The target is a carboxymuconolactone decarboxylase-like domain-containing protein from Actinomycetes. Its binding site spans several helices and a loop at the C-terminus, and combines a hydrophobic patch with acidic side chains.

Target sequence: MTAMTQRMKFWGRMSAFARAQLRLTTAAKEGLGDPVLAELVVLRASQLNRCAFCIDMHVTNLREAGVGPRRIDLLPAWEESGDLYTARERAALALTEAVTVLTDGFVPDAVYARAAAHFDETELAHLIAVIVAINNWNRVNVTVRQPPGEEL

The binder is a 125-residue nanobody, numbered sequentially along its chain, with this starting sequence: EVQLVESGGGVVQPGRSLRLSCAASGFILAFYTLHWVRQAPGKGLEWIGNIMRIGTTNYNPSLKSLVTISRDDSTNTLYLQMNSLRAEDTAIYYCARVPPGVSSVPGDIDGFDSWGKGTLVTVSS

The predicted pose of the binder on its target:
Amino acid sequence: MTAMTQRMKFWGRMSAFARAQLRLTTAAKEGLGDPVLAELVVLRASQLNRCAFCIDMHVTNLREAGVGPRRIDLLPAWEESGDLYTARERAALALTEAVTVLTDGFVPDAVYARAAAHFDETELAHLIAVIVAINNWNRVNVTVRQPPGEEL
Amino acid sequence: EVQLVESGGGVVQPGRSLRLSCAASGFILAFYTLHWVRQAPGKGLEWIGNIMRIGTTNYNPSLKSLVTISRDDSTNTLYLQMNSLRAEDTAIYYCARVPPGVSSVPGDIDGFDSWGKGTLVTVSS
């Protein structure tokens, strides 16, 4: 009962904040140039933060984009999934883990260096921004208990 | 609460361009796949195209060179740009939304949960 009861219609109530968050999200993704990569990153962050609304949305986005079910289903175990993800995707996912679960080891030099090997400085800045942007979405939606598949 | 309101229709001469708007309220349109469909007098619904949540657009192949779909997240507005208008483009134009958590298939006009009232475009000399 209480776990599924939404606490607040935050995004409608905070429309100026919502528009700013959208602008931030758009700016972050714009320079990355790879919509499937961006969706994998935001899905992984959403899984780590256990945001049901965001997981549901980003799984749906990946399916709509034609991404195969194994790449979606095995994402929580991407590290054990070999070449199901490219080296560039794996580097982005490793950074996603570190930035999302920040105080569990911070962002190790090796994780950052791995990302820097696959993303130029501008792309890497956008990747960092994508991870930060989705974490804001996750935190609001979890705090207000936004139900999956329901209006924001 | 969820509303879609089309505007920009009217009487235009053949060969001209027209941009239709679809203003959304009650939801953030960037989180949904949005579609444009039209209905010519006495005809069934014809799918024009969509813009997916991830920003990718898909178009009816017969219209692909004549139309462009875009959205402006800052104004929560969807657009349909139509070029080189012809008499057969006379129709009521609707924007429509796919429900949360539902995958959209290009060309599929079933499963929309919200429709606008439409805006009439008449292409006439």

Initially, binder CDR1 meets the hydrophobic target residues L22, M57, W137 and L152, CDR2 sits around target N61 and E64, and CDR3 reaches target G149 and E151. All structures and binding changes are computed rather than measured, reflecting how a predictive model rates each variant's interface. Each variant is built on the current lead, the best design so far.

## Variant 1: P100D and V102F

In binder CDR3, P100 rests against target G149, and V102 grazes target T60. Once P100D and V102F are introduced, the nanobody becomes a weaker binder in the prediction. It has no reliable modelled placement, so neither change can be singled out, and the starting design remains the current lead.

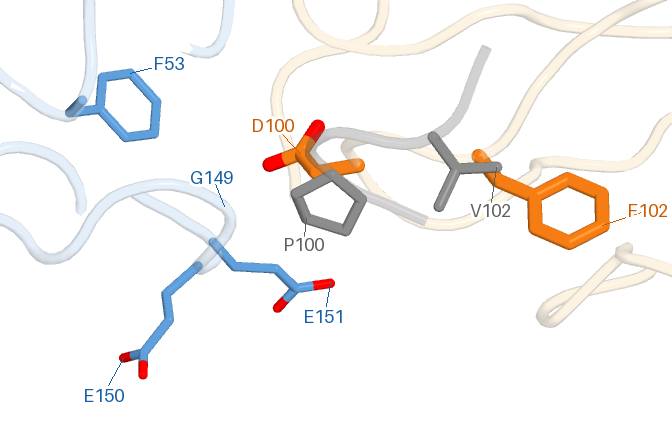
P100D and V102F near target F53, G149, E150 and E151, with old side chains gray, new ones orange and target residues blue. These views use one predicted model apiece and draw its polar contacts as dashes; only those that persist from model to model count as bonds in the text.

## Variant 2: I54Y and S103L

Binder I54 in CDR2 nestles against target P35, E39 and N61, while S103 in CDR3 brushes target T60, R63 and E64. The I54Y and S103L changes compromise predicted affinity and are dropped. The new contacts are uncertain, though tyrosine may fit poorly where isoleucine sat.

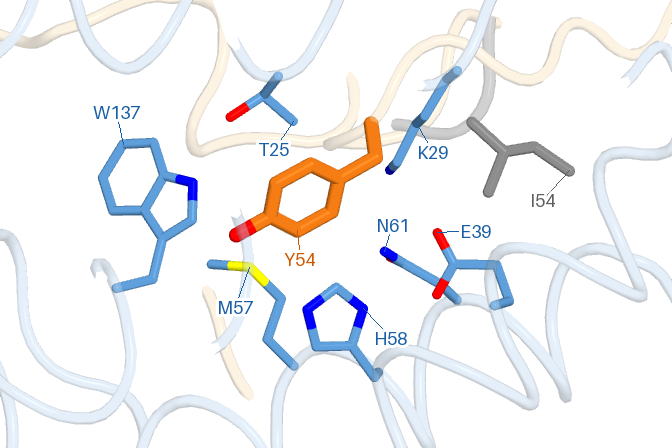
I54Y among target residues including E39, M57, H58 and N61.

## Variant 3: I54V and G101Q

I54V shortens the side chain lying against target P35, E39 and N61, and G101Q replaces a CDR3 glycine that skims target D56 and T60. The expected effect on binding is to reduce it, so neither is kept. Lost packing at position 54 is plausible, but no dependable structure confirms it.

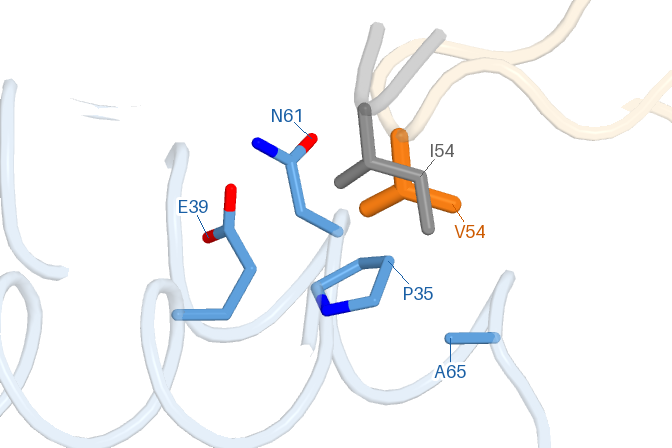
I54V beside target P35, E39, N61 and A65.

## Variant 4: Y32F

Binder Y32 in CDR1 hydrogen-bonds to target E151, and Y32F removes its hydroxyl. In silico, this should not appreciably alter affinity. Phenylalanine makes only glancing contact with E151, suggesting that the hydrogen bond brings little net benefit. The current lead keeps Y32.

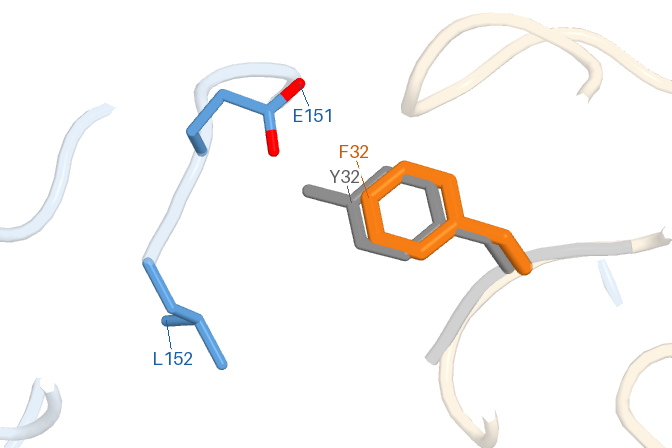
Y32F beside target E151 and L152.

## Variant 5: T33V and I54E

Binder T33 in CDR1 hydrogen-bonds to target E64, and I54 contacts target P35, E39 and N61. With T33V and I54E, the nanobody is predicted to bind more weakly, and both are discarded. The bound arrangement is unresolved, but valine lacks the bonding hydroxyl, and glutamate could be repelled by target E39.

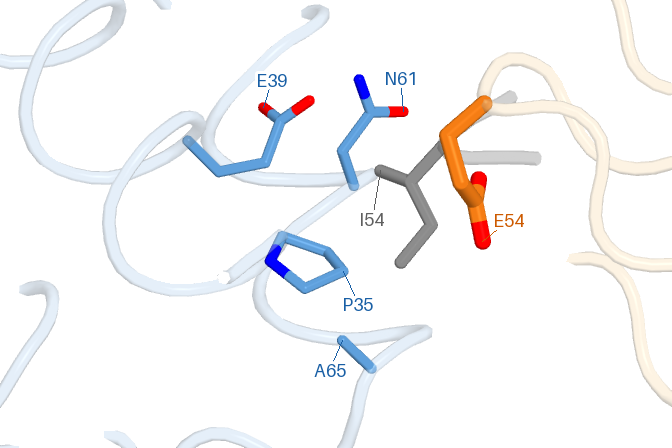
I54E beside target P35, E39, N61 and A65.

## Variant 6: M52H and S103V

Binder M52 in CDR2 leans on target E64, while S103 lightly touches target T60, R63 and E64. Together, M52H and S103V lower computed affinity, leaving the current lead in place. The model cannot settle on a complex, so contacts offer no explanation.

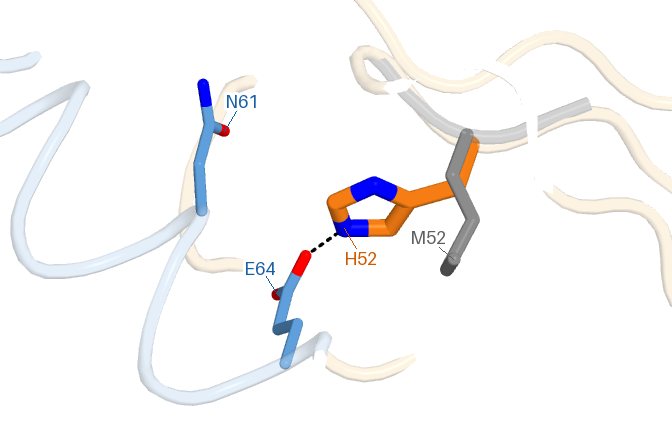
M52H near target N61 and E64.

## Variant 7: M52K and G101Q

M52K puts a positive charge where methionine lies against target E64, and G101Q adds a side chain where glycine grazes target D56 and T60. Relative to the current lead, the pair reduces modelled binding and is set aside. No trustworthy geometry emerges, but a complementary charge nearby evidently does not guarantee a gain.

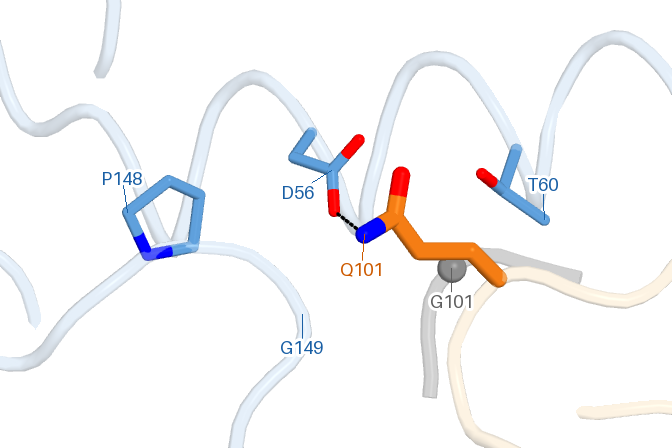
G101Q near target D56, T60, P148 and G149.

## Variant 8: G101N

G101N alone gives the glycine near target D56 and T60 a short amide side chain. In silico, this should raise affinity. N101 hydrogen-bonds to target D56 and packs against D56 and G149, while binder S103 settles onto target E64. Asparagine appears to bridge the helix and the terminal loop. The longer glutamine may fit less well, although it is never tested alone. This variant becomes the current lead.

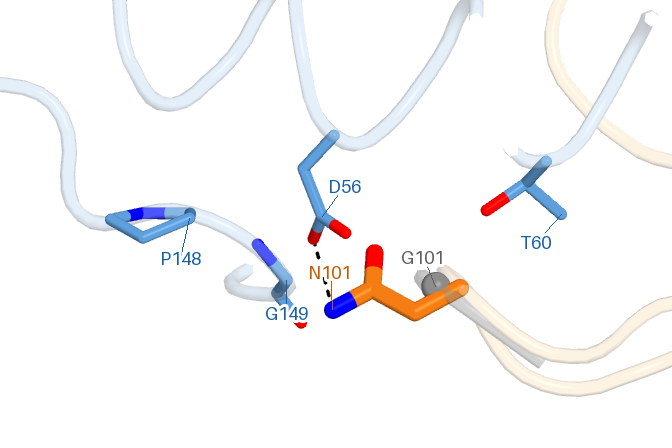
G101N near target D56, T60, P148 and G149.

## Variant 9: R97K and N101R

Binder R97 in CDR3 forms a salt bridge with target E151, and N101 engages target D56 and G149. Once R97K and N101R are introduced, the nanobody becomes a far weaker binder by prediction, with no well-defined placement. Both new residues are positive, so reach and shape probably matter beyond charge at these acidic sites. Neither is kept.

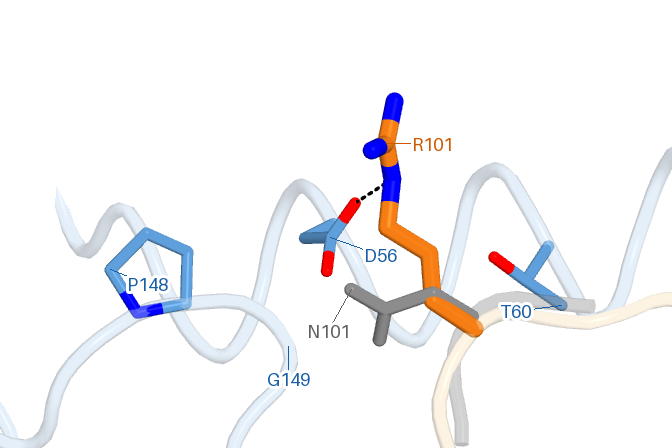
N101R near target D56, T60, P148 and G149.

## Variant 10: L29V

Binder L29 lies in CDR1 but makes no consistent target contact. The L29V change leaves predicted affinity about the same. Valine also stays out of the interface, which likely explains the indifference, and L29 is retained.

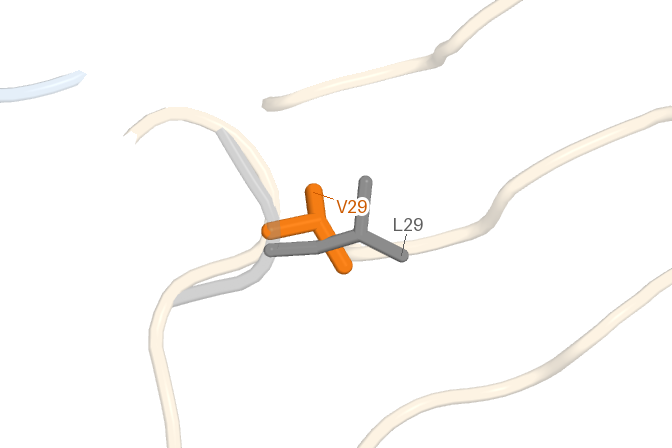
L29V, with no target residue close enough to be drawn.

## Variant 11: I28F

Binder I28 in CDR1 touches target L22, and I28F replaces it with a larger, aromatic residue. The computed effect on binding is to improve it. F28 now lies against target W11, A18 and L152, suggesting that the ring covers hydrophobic surface beyond isoleucine's reach. I28F joins G101N in the current lead.

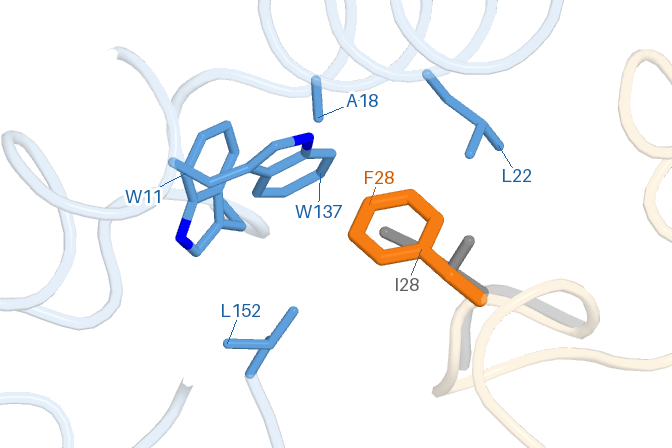
I28F among target W11, A18, L22, W137 and L152.

## Variant 12: F31L and R97P

Binder F31 in CDR1 sits among target L22, M57, W137 and L152, while R97 pairs with target E151. In silico, F31L with R97P should lower affinity sharply, and both are rejected.

L31 retains only M57 and L152, and proline loses the salt bridge. Binder P100 and S103 also lose their packing against target G149 and E64, hinting that proline reshapes CDR3. Either change could account for much of the drop.

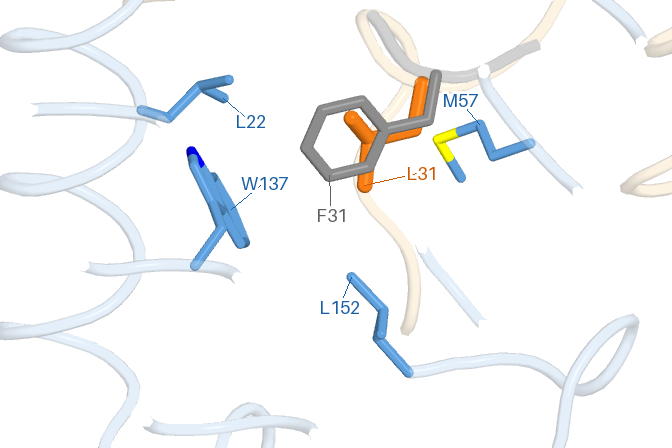
F31L among target L22, M57, W137 and L152.

## Variant 13: T33S and S103V

Binder T33 and S103 both rest against target E64, with T33 also donating a hydrogen bond. Once T33S and S103V are introduced, the nanobody is predicted to bind more tightly, and both enter the current lead.

S33 preserves the hydrogen bond, and V103 packs against target R63 as well as E64. Binder R53 gains a backbone hydrogen bond to E64, and I54 reaches target A65. The pair seems to improve the fit along this helix, though the credit cannot be divided. S103V also appears in variant 6, showing how a pair's outcome can mislead about one member.

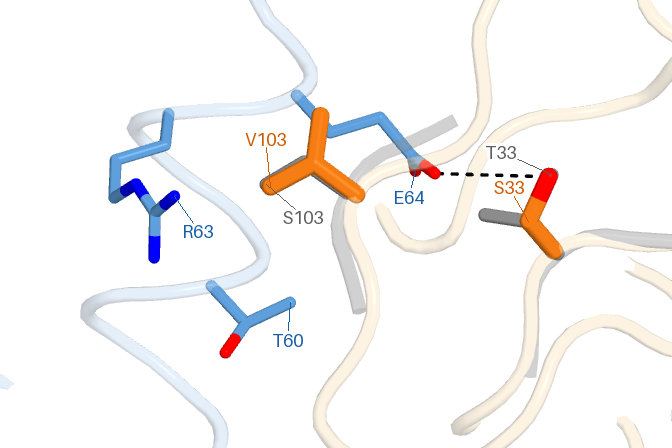
S103V and T33S near target T60, R63 and E64.

## Variant 14: M52R

Binder M52 now lies across target E64 and A65. The M52R change compromises modelled affinity and is not kept. Arginine still touches E64 and hydrogen-bonds to its backbone, but loses A65. Along with the paired histidine and lysine variants, this suggests that nonpolar packing suits the position better than a polar or charged group.

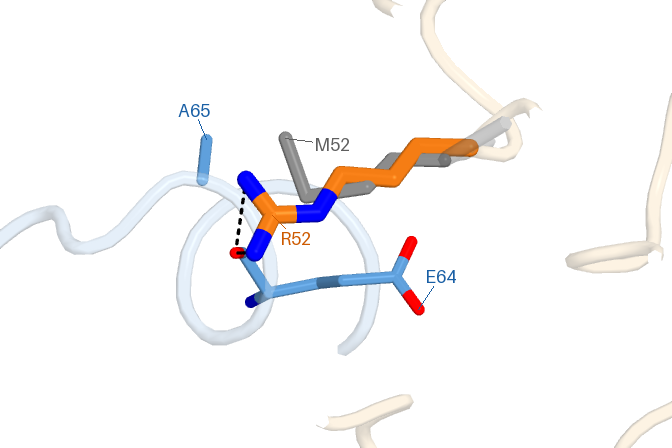
M52R beside target E64 and A65.

## Variant 15: F27T and R53T

Binder F27 in CDR1 just reaches target E151. R53 in CDR2 contacts target N61 and makes both a salt bridge and a backbone hydrogen bond with E64. What F27T and R53T do to predicted binding is essentially nothing. T27 hydrogen-bonds to E151, and T53 to N61 and E64, perhaps offsetting the lost salt bridge. The current lead stands.

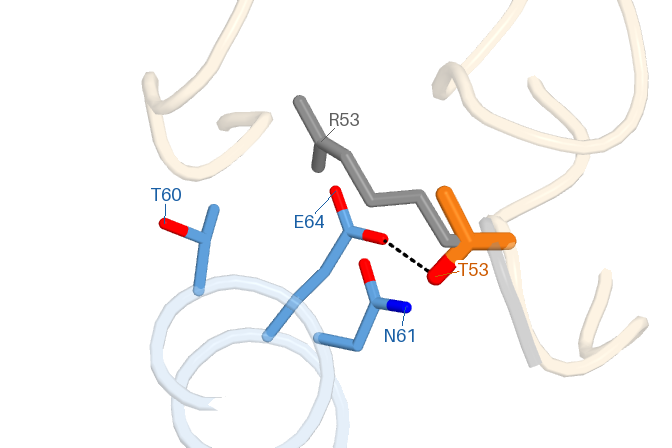
R53T beside target T60, N61 and E64.

## Variant 16: T57A

Binder T57 in CDR2 has no persistent contact with the target. In silico, T57A should leave affinity roughly unchanged. Alanine makes no lasting contact either, consistent with a position outside the interface, and the variant is not adopted.

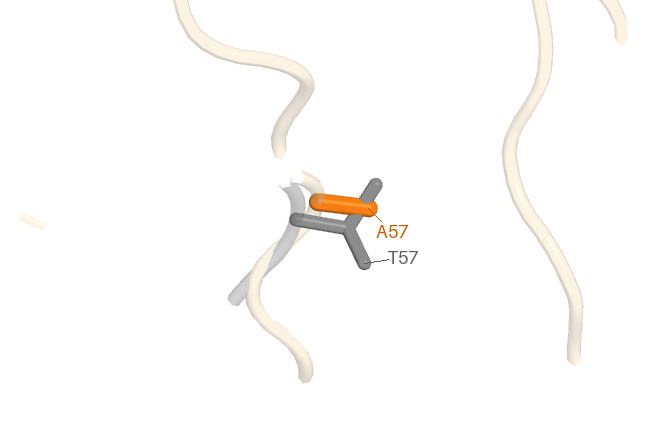
T57A, with no target residue near enough to be shown.

## Variant 17: Y32S and T57A

Y32S removes the tyrosine that hydrogen-bonds to target E151, and T57A again trims a residue outside the interface. With both introduced, the nanobody becomes a tighter binder in the model, and both are carried forward.

Because T57A alone is neutral, Y32S is the likely cause. The contacts do not explain the gain: neither new residue steadily touches the target, and hydrogen bonds from binder D73 to target T26 and, through backbone, from binder S104 to target E64 disappear. Since Y32F is neutral, removing the ring may matter more than removing the hydrogen bond.

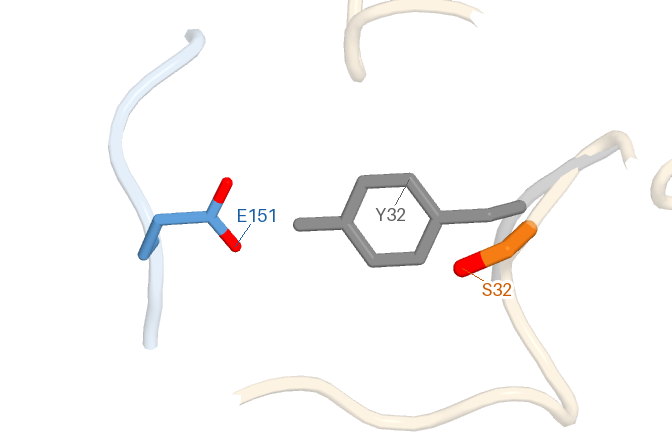
Y32S near target E151.

## Variant 18: R53Y and R97L

Binder R53 lies along target T60, N61 and E64 and forms a salt bridge with E64, while R97 forms one with target E151. The R53Y and R97L changes severely compromise predicted affinity and are discarded. No credible complex is obtained. Every variant replacing R97 fares far worse, whereas R53T is tolerated alongside F27T, so suspicion falls on R97L, although tyrosine's bulk may contribute.

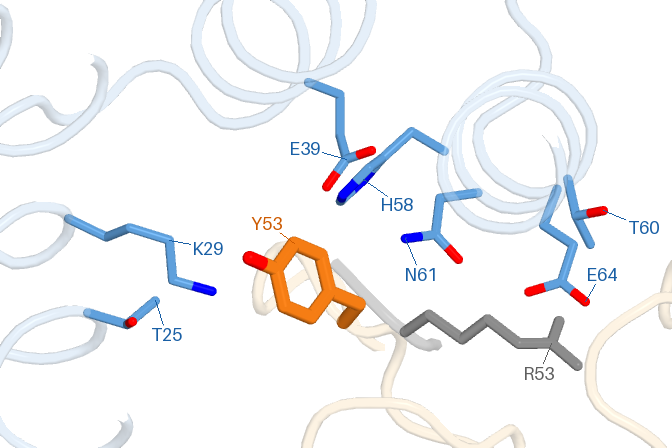
R53Y among target residues including E39, T60, N61 and E64.

## What the target asks of a binder

The best design is variant 17, which carries I28F, Y32S, T33S, T57A, G101N and S103V. It is predicted to bind far better than the start, with a confidently modelled interface.

Final sequence: EVQLVESGGGVVQPGRSLRLSCAASGFFLAFSSLHWVRQAPGKGLEWIGNIMRIGTANYNPSLKSLVTISRDDSTNTLYLQMNSLRAEDTAIYYCARVPPNVVSVPGDIDGFDSWGKGTLVTVSS

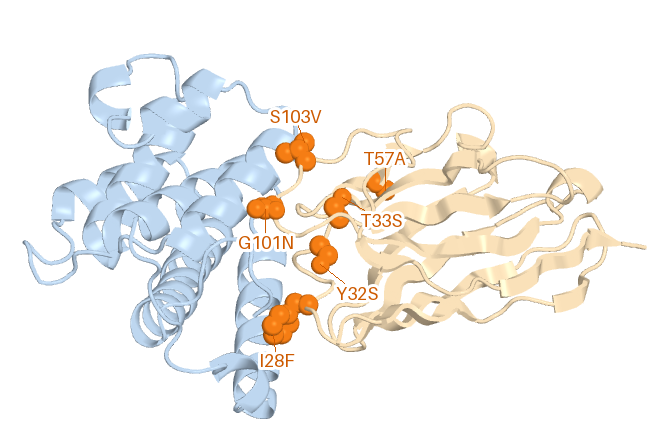
The whole final complex, with the target pale blue, the binder pale orange and side chains that differ from the start as orange spheres.

The predictions favor aromatic side chains at binder positions 28 and 31, covering the hydrophobic patch of target W11, A18, L22, M57, W137 and L152. Around the helix bearing target E64, they favor nonpolar packing from binder M52, I54 and V103, with hydrogen bonds from S33, R53 and S104. Toward the terminal loop, they favor arginine at binder position 97, paired with target E151, and a small residue such as serine at 32. Asparagine is preferred at binder position 101, although its hydrogen bond to target D56 is not among the final design's steady contacts.

The predictions argue against polar or positive replacements for binder M52. They also discourage replacing R97, shrinking F31 or altering I54, though that evidence comes only from paired changes. Despite the site's acidic residues, no variant that adds positive charge improves predicted binding, and the modelled gains lie with neutral side chains of suitable size and shape.